Q: The target is a small CPxCG-related zinc finger protein from Halobacteria.

Target sequence: MVERTYRCSNCLDNTVSRGFDVSHLSVTCGDCGEFARFVNDDVFEQYRAFEEAPPDHLEWDRLDRAEKFMISDQVVREGRSIEDFEITEA

Starting nanobody, numbered sequentially like the target: EVQLVESGGGLVQPGGSLRLSCAASGFTISSYGMSWVRQAPGKGLEWIGRISTEGSILYNPSLQSLVTISRDNSKNTLYLQMNSLRAEDTATYYCARDTPRGNGYDYWGQGTTVTVSS

Predicted starting complex, target first:
Amino acid sequence: MVERTYRCSNCLDNTVSRGFDVSHLSVTCGDCGEFARFVNDDVFEQYRAFEEAPPDHLEWDRLDRAEKFMISDQVVREGRSIEDFEITEA
Amino acid sequence: EVQLVESGGGLVQPGGSLRLSCAASGFTISSYGMSWVRQAPGKGLEWIGRISTEGSILYNPSLQSLVTISRDNSKNTLYLQMNSLRAEDTATYYCARDTPRGNGYDYWGQGTTVTVSS
């Protein structure tokens, strides 16, 4: 069974391993103490890639971390094109 | 105490429209990121969209043409407008509160069920 690594989206340091492949877990982080989304490492790697080379059309630096991870999840896990995303005002 | 109560679900014909409400109590809705999430029978959770504390909205691109999220701060209520509904939109719809840092959903509503059927 190939294990998958999940990383705390709050502190970005702590990881846990599970024998299943999903986009994230919700658990209390042993390091930062927060109840947090632990994202699959493939989502985290996509997030890191966007931090290194931000998409121009989204004003990436103005997004909060939750928005960044949601976009990264959709791109890597659902096969969405980054060009399909936009931020709108209500 | 924090509560989220979804309403507005029901039976609707394909092509129809429906507006869901999420009434919040115990906190100020504009102080947190808020999301709509749905779960179709036998499926996992599908994120629909999120409104930030500043009022910006990020949608799931596969649903963006069908849905509109809005917030009425004077009523402490989040809305999901759905148009051109299809059978695959049959699901239980939840609103959820993000923490300020986006590290999870700390409160959920009970959900409201939308059935799209002829």

A: The complexes discussed here are computer models, and every binding outcome is predicted from them rather than measured.

Q: With the starting binder as the template, what does L58Y + Y59I do in CDR2?

A: Neither original residue has an assignable partner, because the template has no reliable placement on the target. Predicted binding is weaker. Exchanging the aliphatic and aromatic positions leaves the placement uncertain, and the template stays.

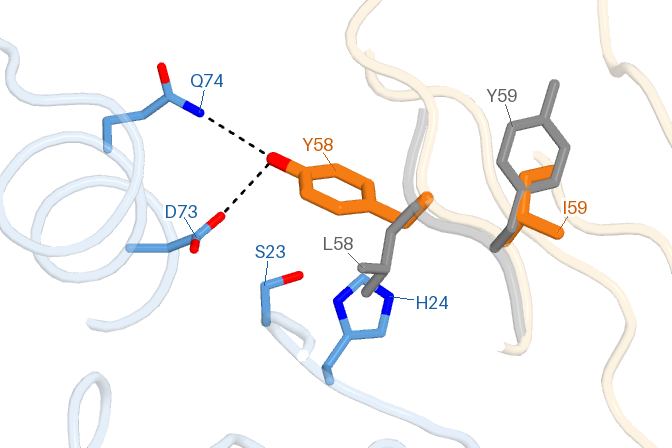
L58Y + Y59I near target S23, H24, D73 and Q74, with the old binder laid onto the new pose, old side chains gray, new ones orange and target residues blue. In every panel, a dashed line is a polar contact in that particular model; the text follows the consensus of the predictions, so the two can differ.

Q: What about D98E, which lengthens an acidic side chain in CDR3?

A: The partners of D98 are unknown. The variant underperforms in silico despite keeping the charge, and it has no dependable contacts to explain why.

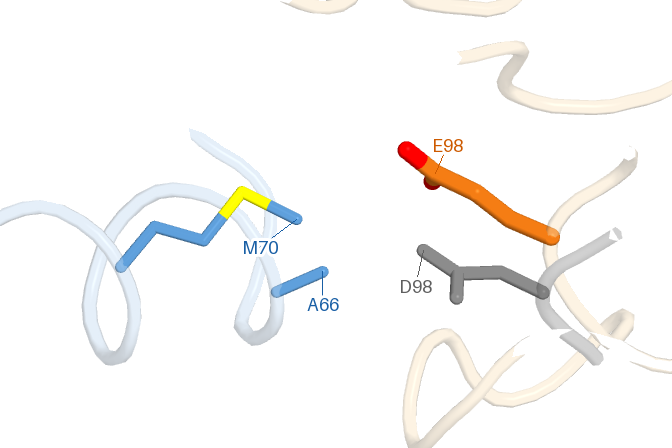
D98E beside target A66 and M70.

Q: And Y105S, also in CDR3?

A: Y105 cannot be tied to any target residue. Trading its ring for a small polar side chain is predicted to be harmful, and the complex remains ill-defined.

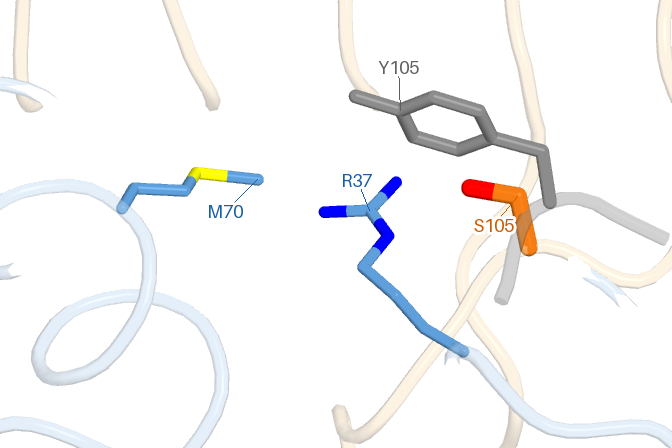
Y105S with target R37 and M70.

Q: How does I57V + G102S fare?

A: This shortens a hydrophobic CDR2 side chain and replaces a flexible CDR3 glycine, neither with established contacts. It is inferior by the score. No clear binding geometry emerges, and the two effects cannot be separated.

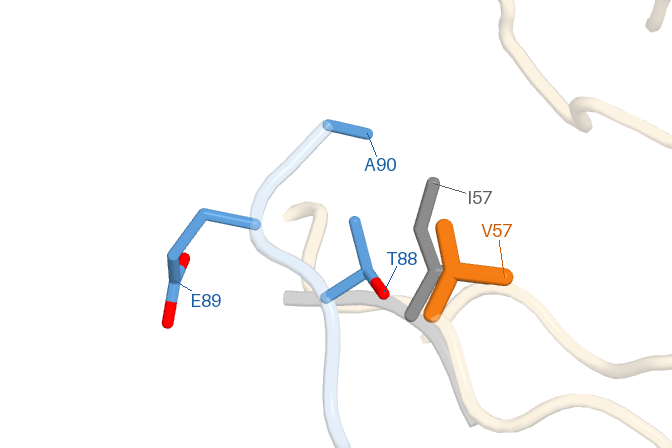
I57V near target T88, E89 and A90.

Q: What happens with I57A + R101K?

A: Position 57 shrinks further, while position 101 in CDR3 stays positive; what either touches in the template is unclear. Predicted binding weakens. Both variants that trim I57 do worse, but each carries another substitution that could be responsible.

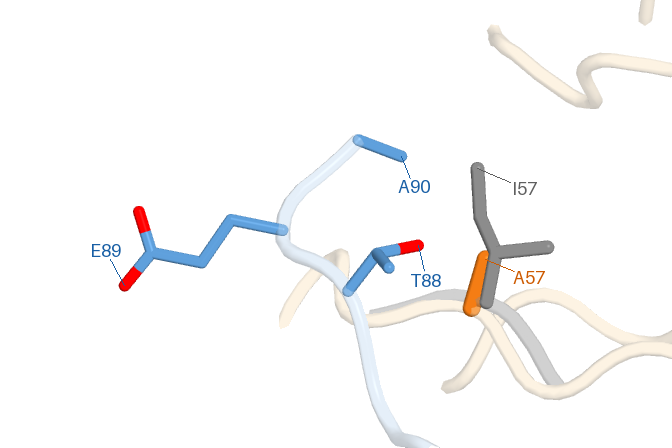
I57A alongside target T88, E89 and A90.

Q: What of S56W + L58H?

A: These put aromatic rings at two CDR2 positions with undetermined partners. The pair underperforms in silico, and the added bulk gives the binder no definite footing.

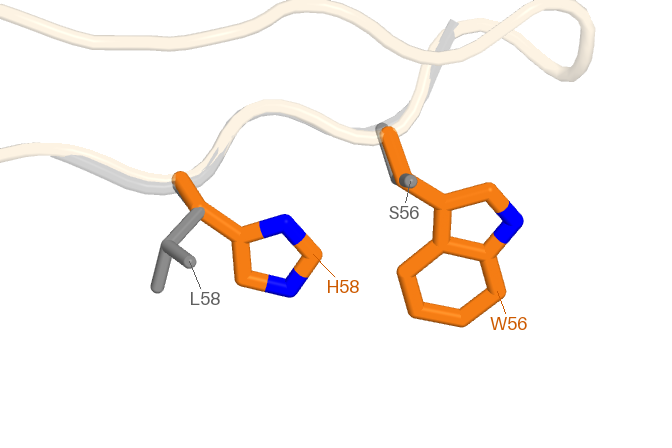
S56W + L58H, with the old binder laid onto the new pose and no target residue close enough to draw.

Q: And S35N + L58V?

A: A CDR1 serine becomes an amide and the CDR2 leucine shortens, again without known contacts to start from. The combination is predicted to be harmful, though the model is too uncertain to suggest a cause.

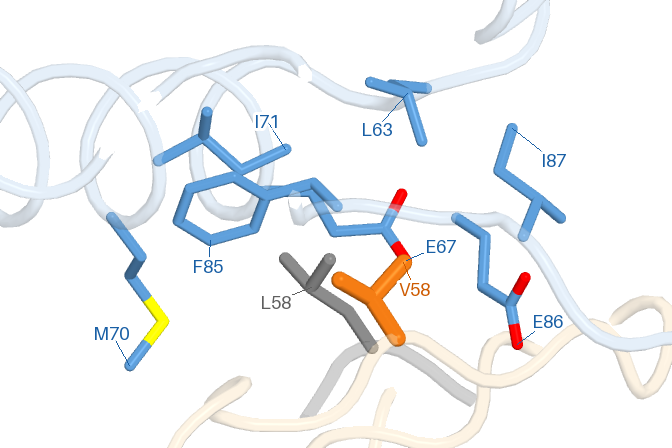
L58V among target residues including E67, M70, I71, F85 and I87.

Q: What does N103D do in CDR3?

A: N103 has no trustworthy contacts in this template. The variant is inferior by the score and still lacks a settled orientation. Since the side chain's shape hardly changes, the negative charge or the loss of a hydrogen-bond donor may be the cost.

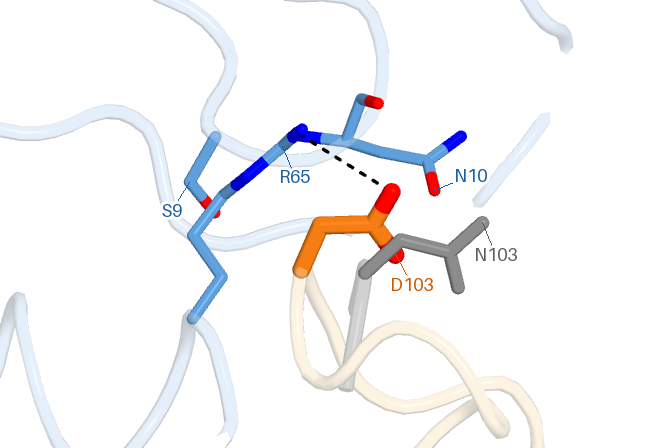
N103D near target S9, N10 and R65, with the old binder laid onto the new pose.

Q: How about R50K + R101D?

A: This keeps a positive charge in CDR2 and reverses one in CDR3, replacing arginines whose partners are unresolved. Predicted binding is weaker, with no reliable interface to interpret. The starting sequence remains the template.

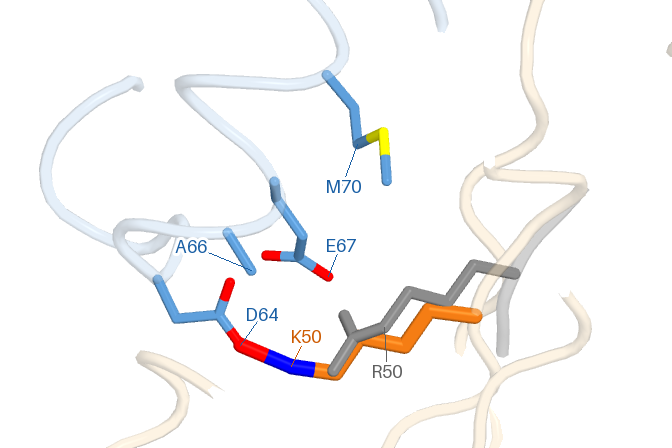
R50K with target D64, A66, E67 and M70.

Q: What about S52N in CDR2?

A: S52 likewise has no identifiable partner. Predicted binding is far stronger, and this variant becomes the template. The binder now takes a defined position, with N52 resting against target E67 and hydrogen-bonding to it. Asparagine reaches farther than serine, so its amide plausibly brings a donor within range of the carboxylate.

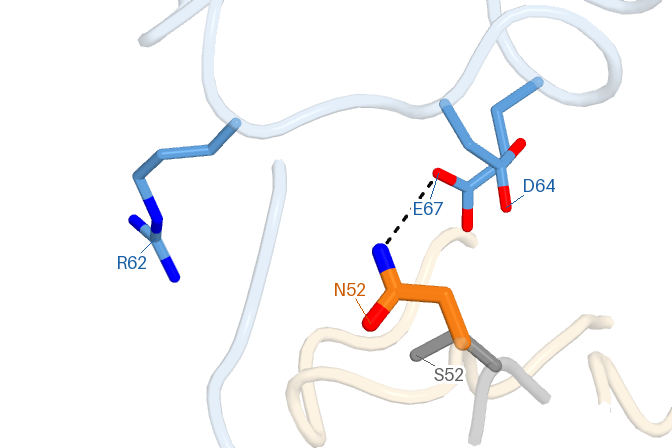
S52N beside target R62, D64 and E67.

Q: On that template, what does G55Q + G104L do?

A: In CDR2, G55 shares a backbone hydrogen bond with target A90; in CDR3, G104 only grazes target R37. The pair is predicted to be helpful and is carried forward. Q55 keeps the backbone bond, while L104 lies against target R37. That added packing may explain the gain, although neither substitution is tested alone.

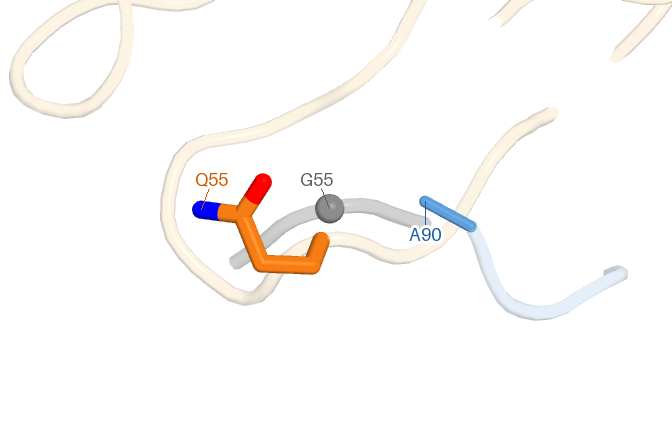
G55Q next to target A90.

Q: And I51T + N52R + Y59F, all in CDR2?

A: I51 rests on target A90. N52 sits against target E67 and hydrogen-bonds to both it and the backbone of target R62, while Y59 brushes target F85, E86 and T88. The variant is far inferior by the score and is dropped. It can no longer be placed reliably. A long arginine may not fit where the compact amide does, but the other substitutions could contribute.

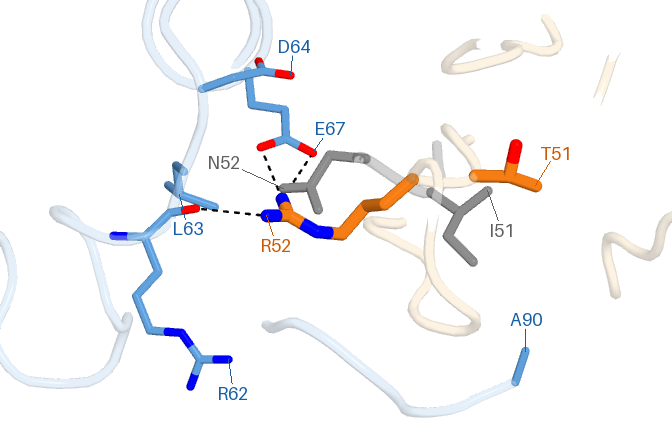
I51T + N52R near target R62, L63, D64, E67 and A90.

Q: What does R101K do alone?

A: R101 leans on target N10. The substitution is predicted to be harmless but brings no clear gain, so the template keeps arginine. Lysine makes the same contact, suggesting that it does not depend on arginine's guanidinium group.

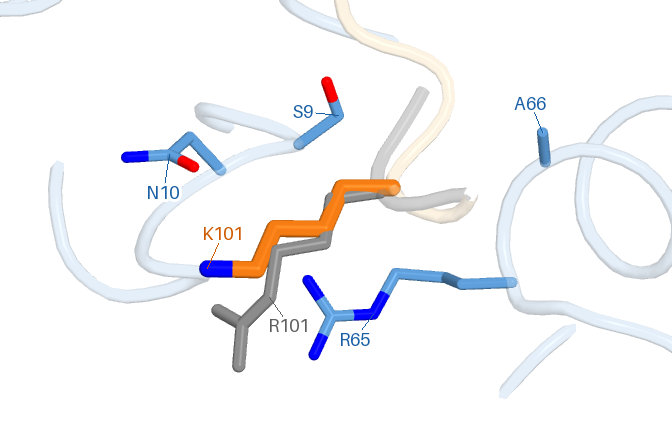
R101K with target S9, N10, R65 and A66.

Q: How does L58R + R101Y + L104E fare?

A: Binder L58 nestles against target E67, I71 and F85, R101 against target N10, and L104 against target R37. Predicted binding is much weaker, and the template stands. The variant loses its defined placement. Putting a charge beside the hydrophobic target I71 and F85 is a plausible cost, though three simultaneous substitutions prevent a firm explanation.

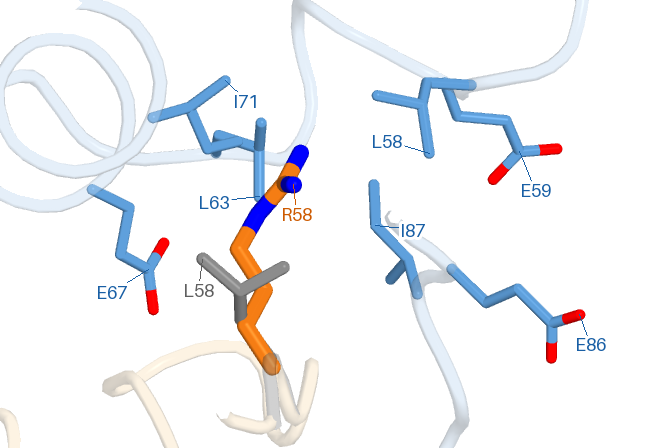
Binder L58R, with the variant laid onto the earlier pose, among target residues including L63, E67, I71 and I87.

Q: What about L104A + Y105F in CDR3?

A: L104 contacts target R37, and Y105 has no consistent partner. This variant outperforms the template in silico and replaces it. A104 fits against target F35 and A36, while F105 skims target F35 and R37.

Elsewhere, binder N103 gains a hydrogen bond to target N10 and contact with target A36, and binder L58 reaches target I87. Binder R50 and N52 lose their packing against target E67, as does binder P61 against target R80. The smaller alanine may let the loop settle differently, but removing the tyrosine hydroxyl could also matter.

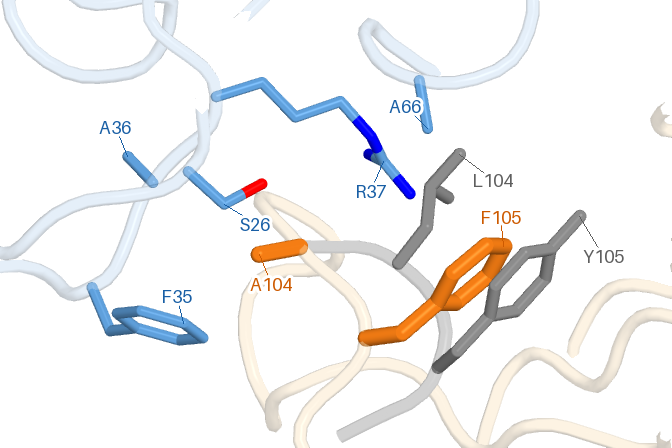
L104A + Y105F near target S26, F35, A36, R37 and A66.

Q: What happens with Q55G + R101K + N103A?

A: Q55 holds the backbone bond to target A90, and R101 now lies against target E34, forming a salt bridge. N103 touches target N10 and A36, hydrogen-bonds to that N10, and uses its backbone to bond with target R37.

The variant is superior by the score and becomes the template. The restored G55 keeps its backbone bond, and K101 touches target E34 without the salt bridge. A103 gives up target N10 but retains the contact with target A36 and the bonds to target R37. These losses do not explain the gain, though they suggest that the backbone bonds matter more here than the polar side chains.

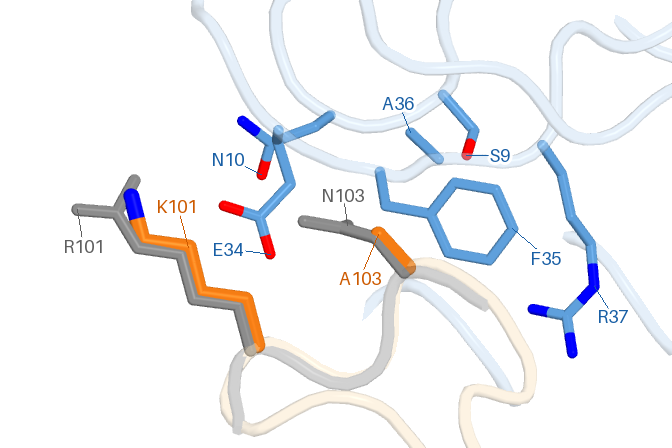
R101K + N103A with target S9, N10, E34, F35, A36 and R37.

Q: And R50F + A103T + A104I?

A: R50 forms salt bridges with target D64 and E67 and rests on target M70. A103 touches target A36 and bonds through its backbone to target R37, while A104 meets target F35 and A36. The combination is predicted to be very harmful and is not kept. No dependable complex remains. Phenylalanine cannot replace the salt bridges, and beta-branched side chains may crowd CDR3 against the target strand; either could account for the loss.

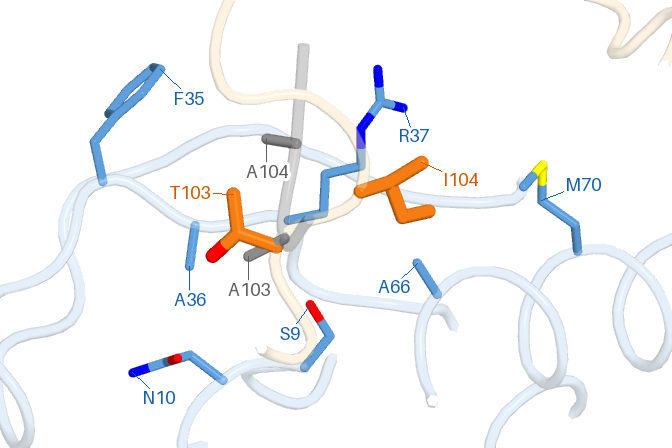
A103T + A104I among target residues including N10, F35, A36 and R37.

Q: Which design comes out best overall?

A: It is the template carrying S52N + R101K + N103A + L104A + Y105F, with position 55 back to glycine. Its predicted binding is far stronger than the starting binder's, and its interface is modelled with confidence.

Final sequence: EVQLVESGGGLVQPGGSLRLSCAASGFTISSYGMSWVRQAPGKGLEWIGRINTEGSILYNPSLQSLVTISRDNSKNTLYLQMNSLRAEDTATYYCARDTPKGAAFDYWGQGTTVTVSS

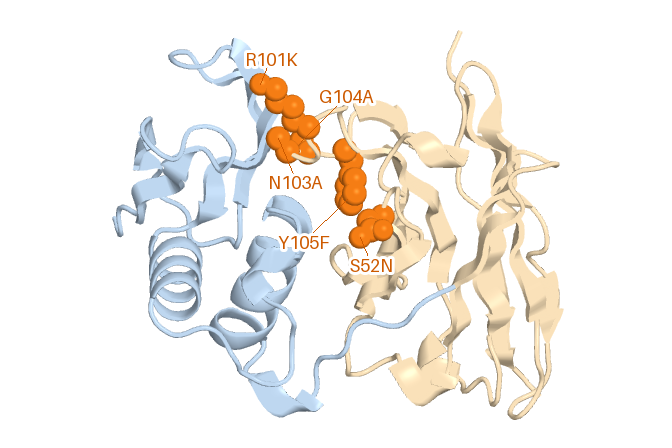
The whole final complex, with the target pale blue, the binder pale orange and side chains that differ from the start as orange spheres.

Q: What does this target want from a binder?

A: The predictions favor polar partners for its acidic patch: a positive R50 for target D64 and E67, and a compact amide at 52 for target E67. S52N is the only substitution that helps in isolation.

Nearby, they favor hydrophobic packing, with binder L58 against target E67, I71 and I87, framework W47 against target M70 and Q74, and framework P61 against target D84 and F85. Hydrogen bonds extend the interface along the target's tail. The backbones of binder G55 and I57 pair with target A90 and T88, while binder S56, S62 and Q64 bond to target E89, R80 and E86, respectively.

In CDR3, the favored arrangement has small alanines at 103 and 104 along the target strand from F35 to R37, with lysine or arginine at 101 near target E34.

The predictions argue against N103D, D98E and Y105S, each tested alone on the starting binder. They also disfavor combinations that remove the charge at 50 while branching 103 and 104, put arginine at 52, or charge 58 and 104, although the blame within those combinations remains uncertain.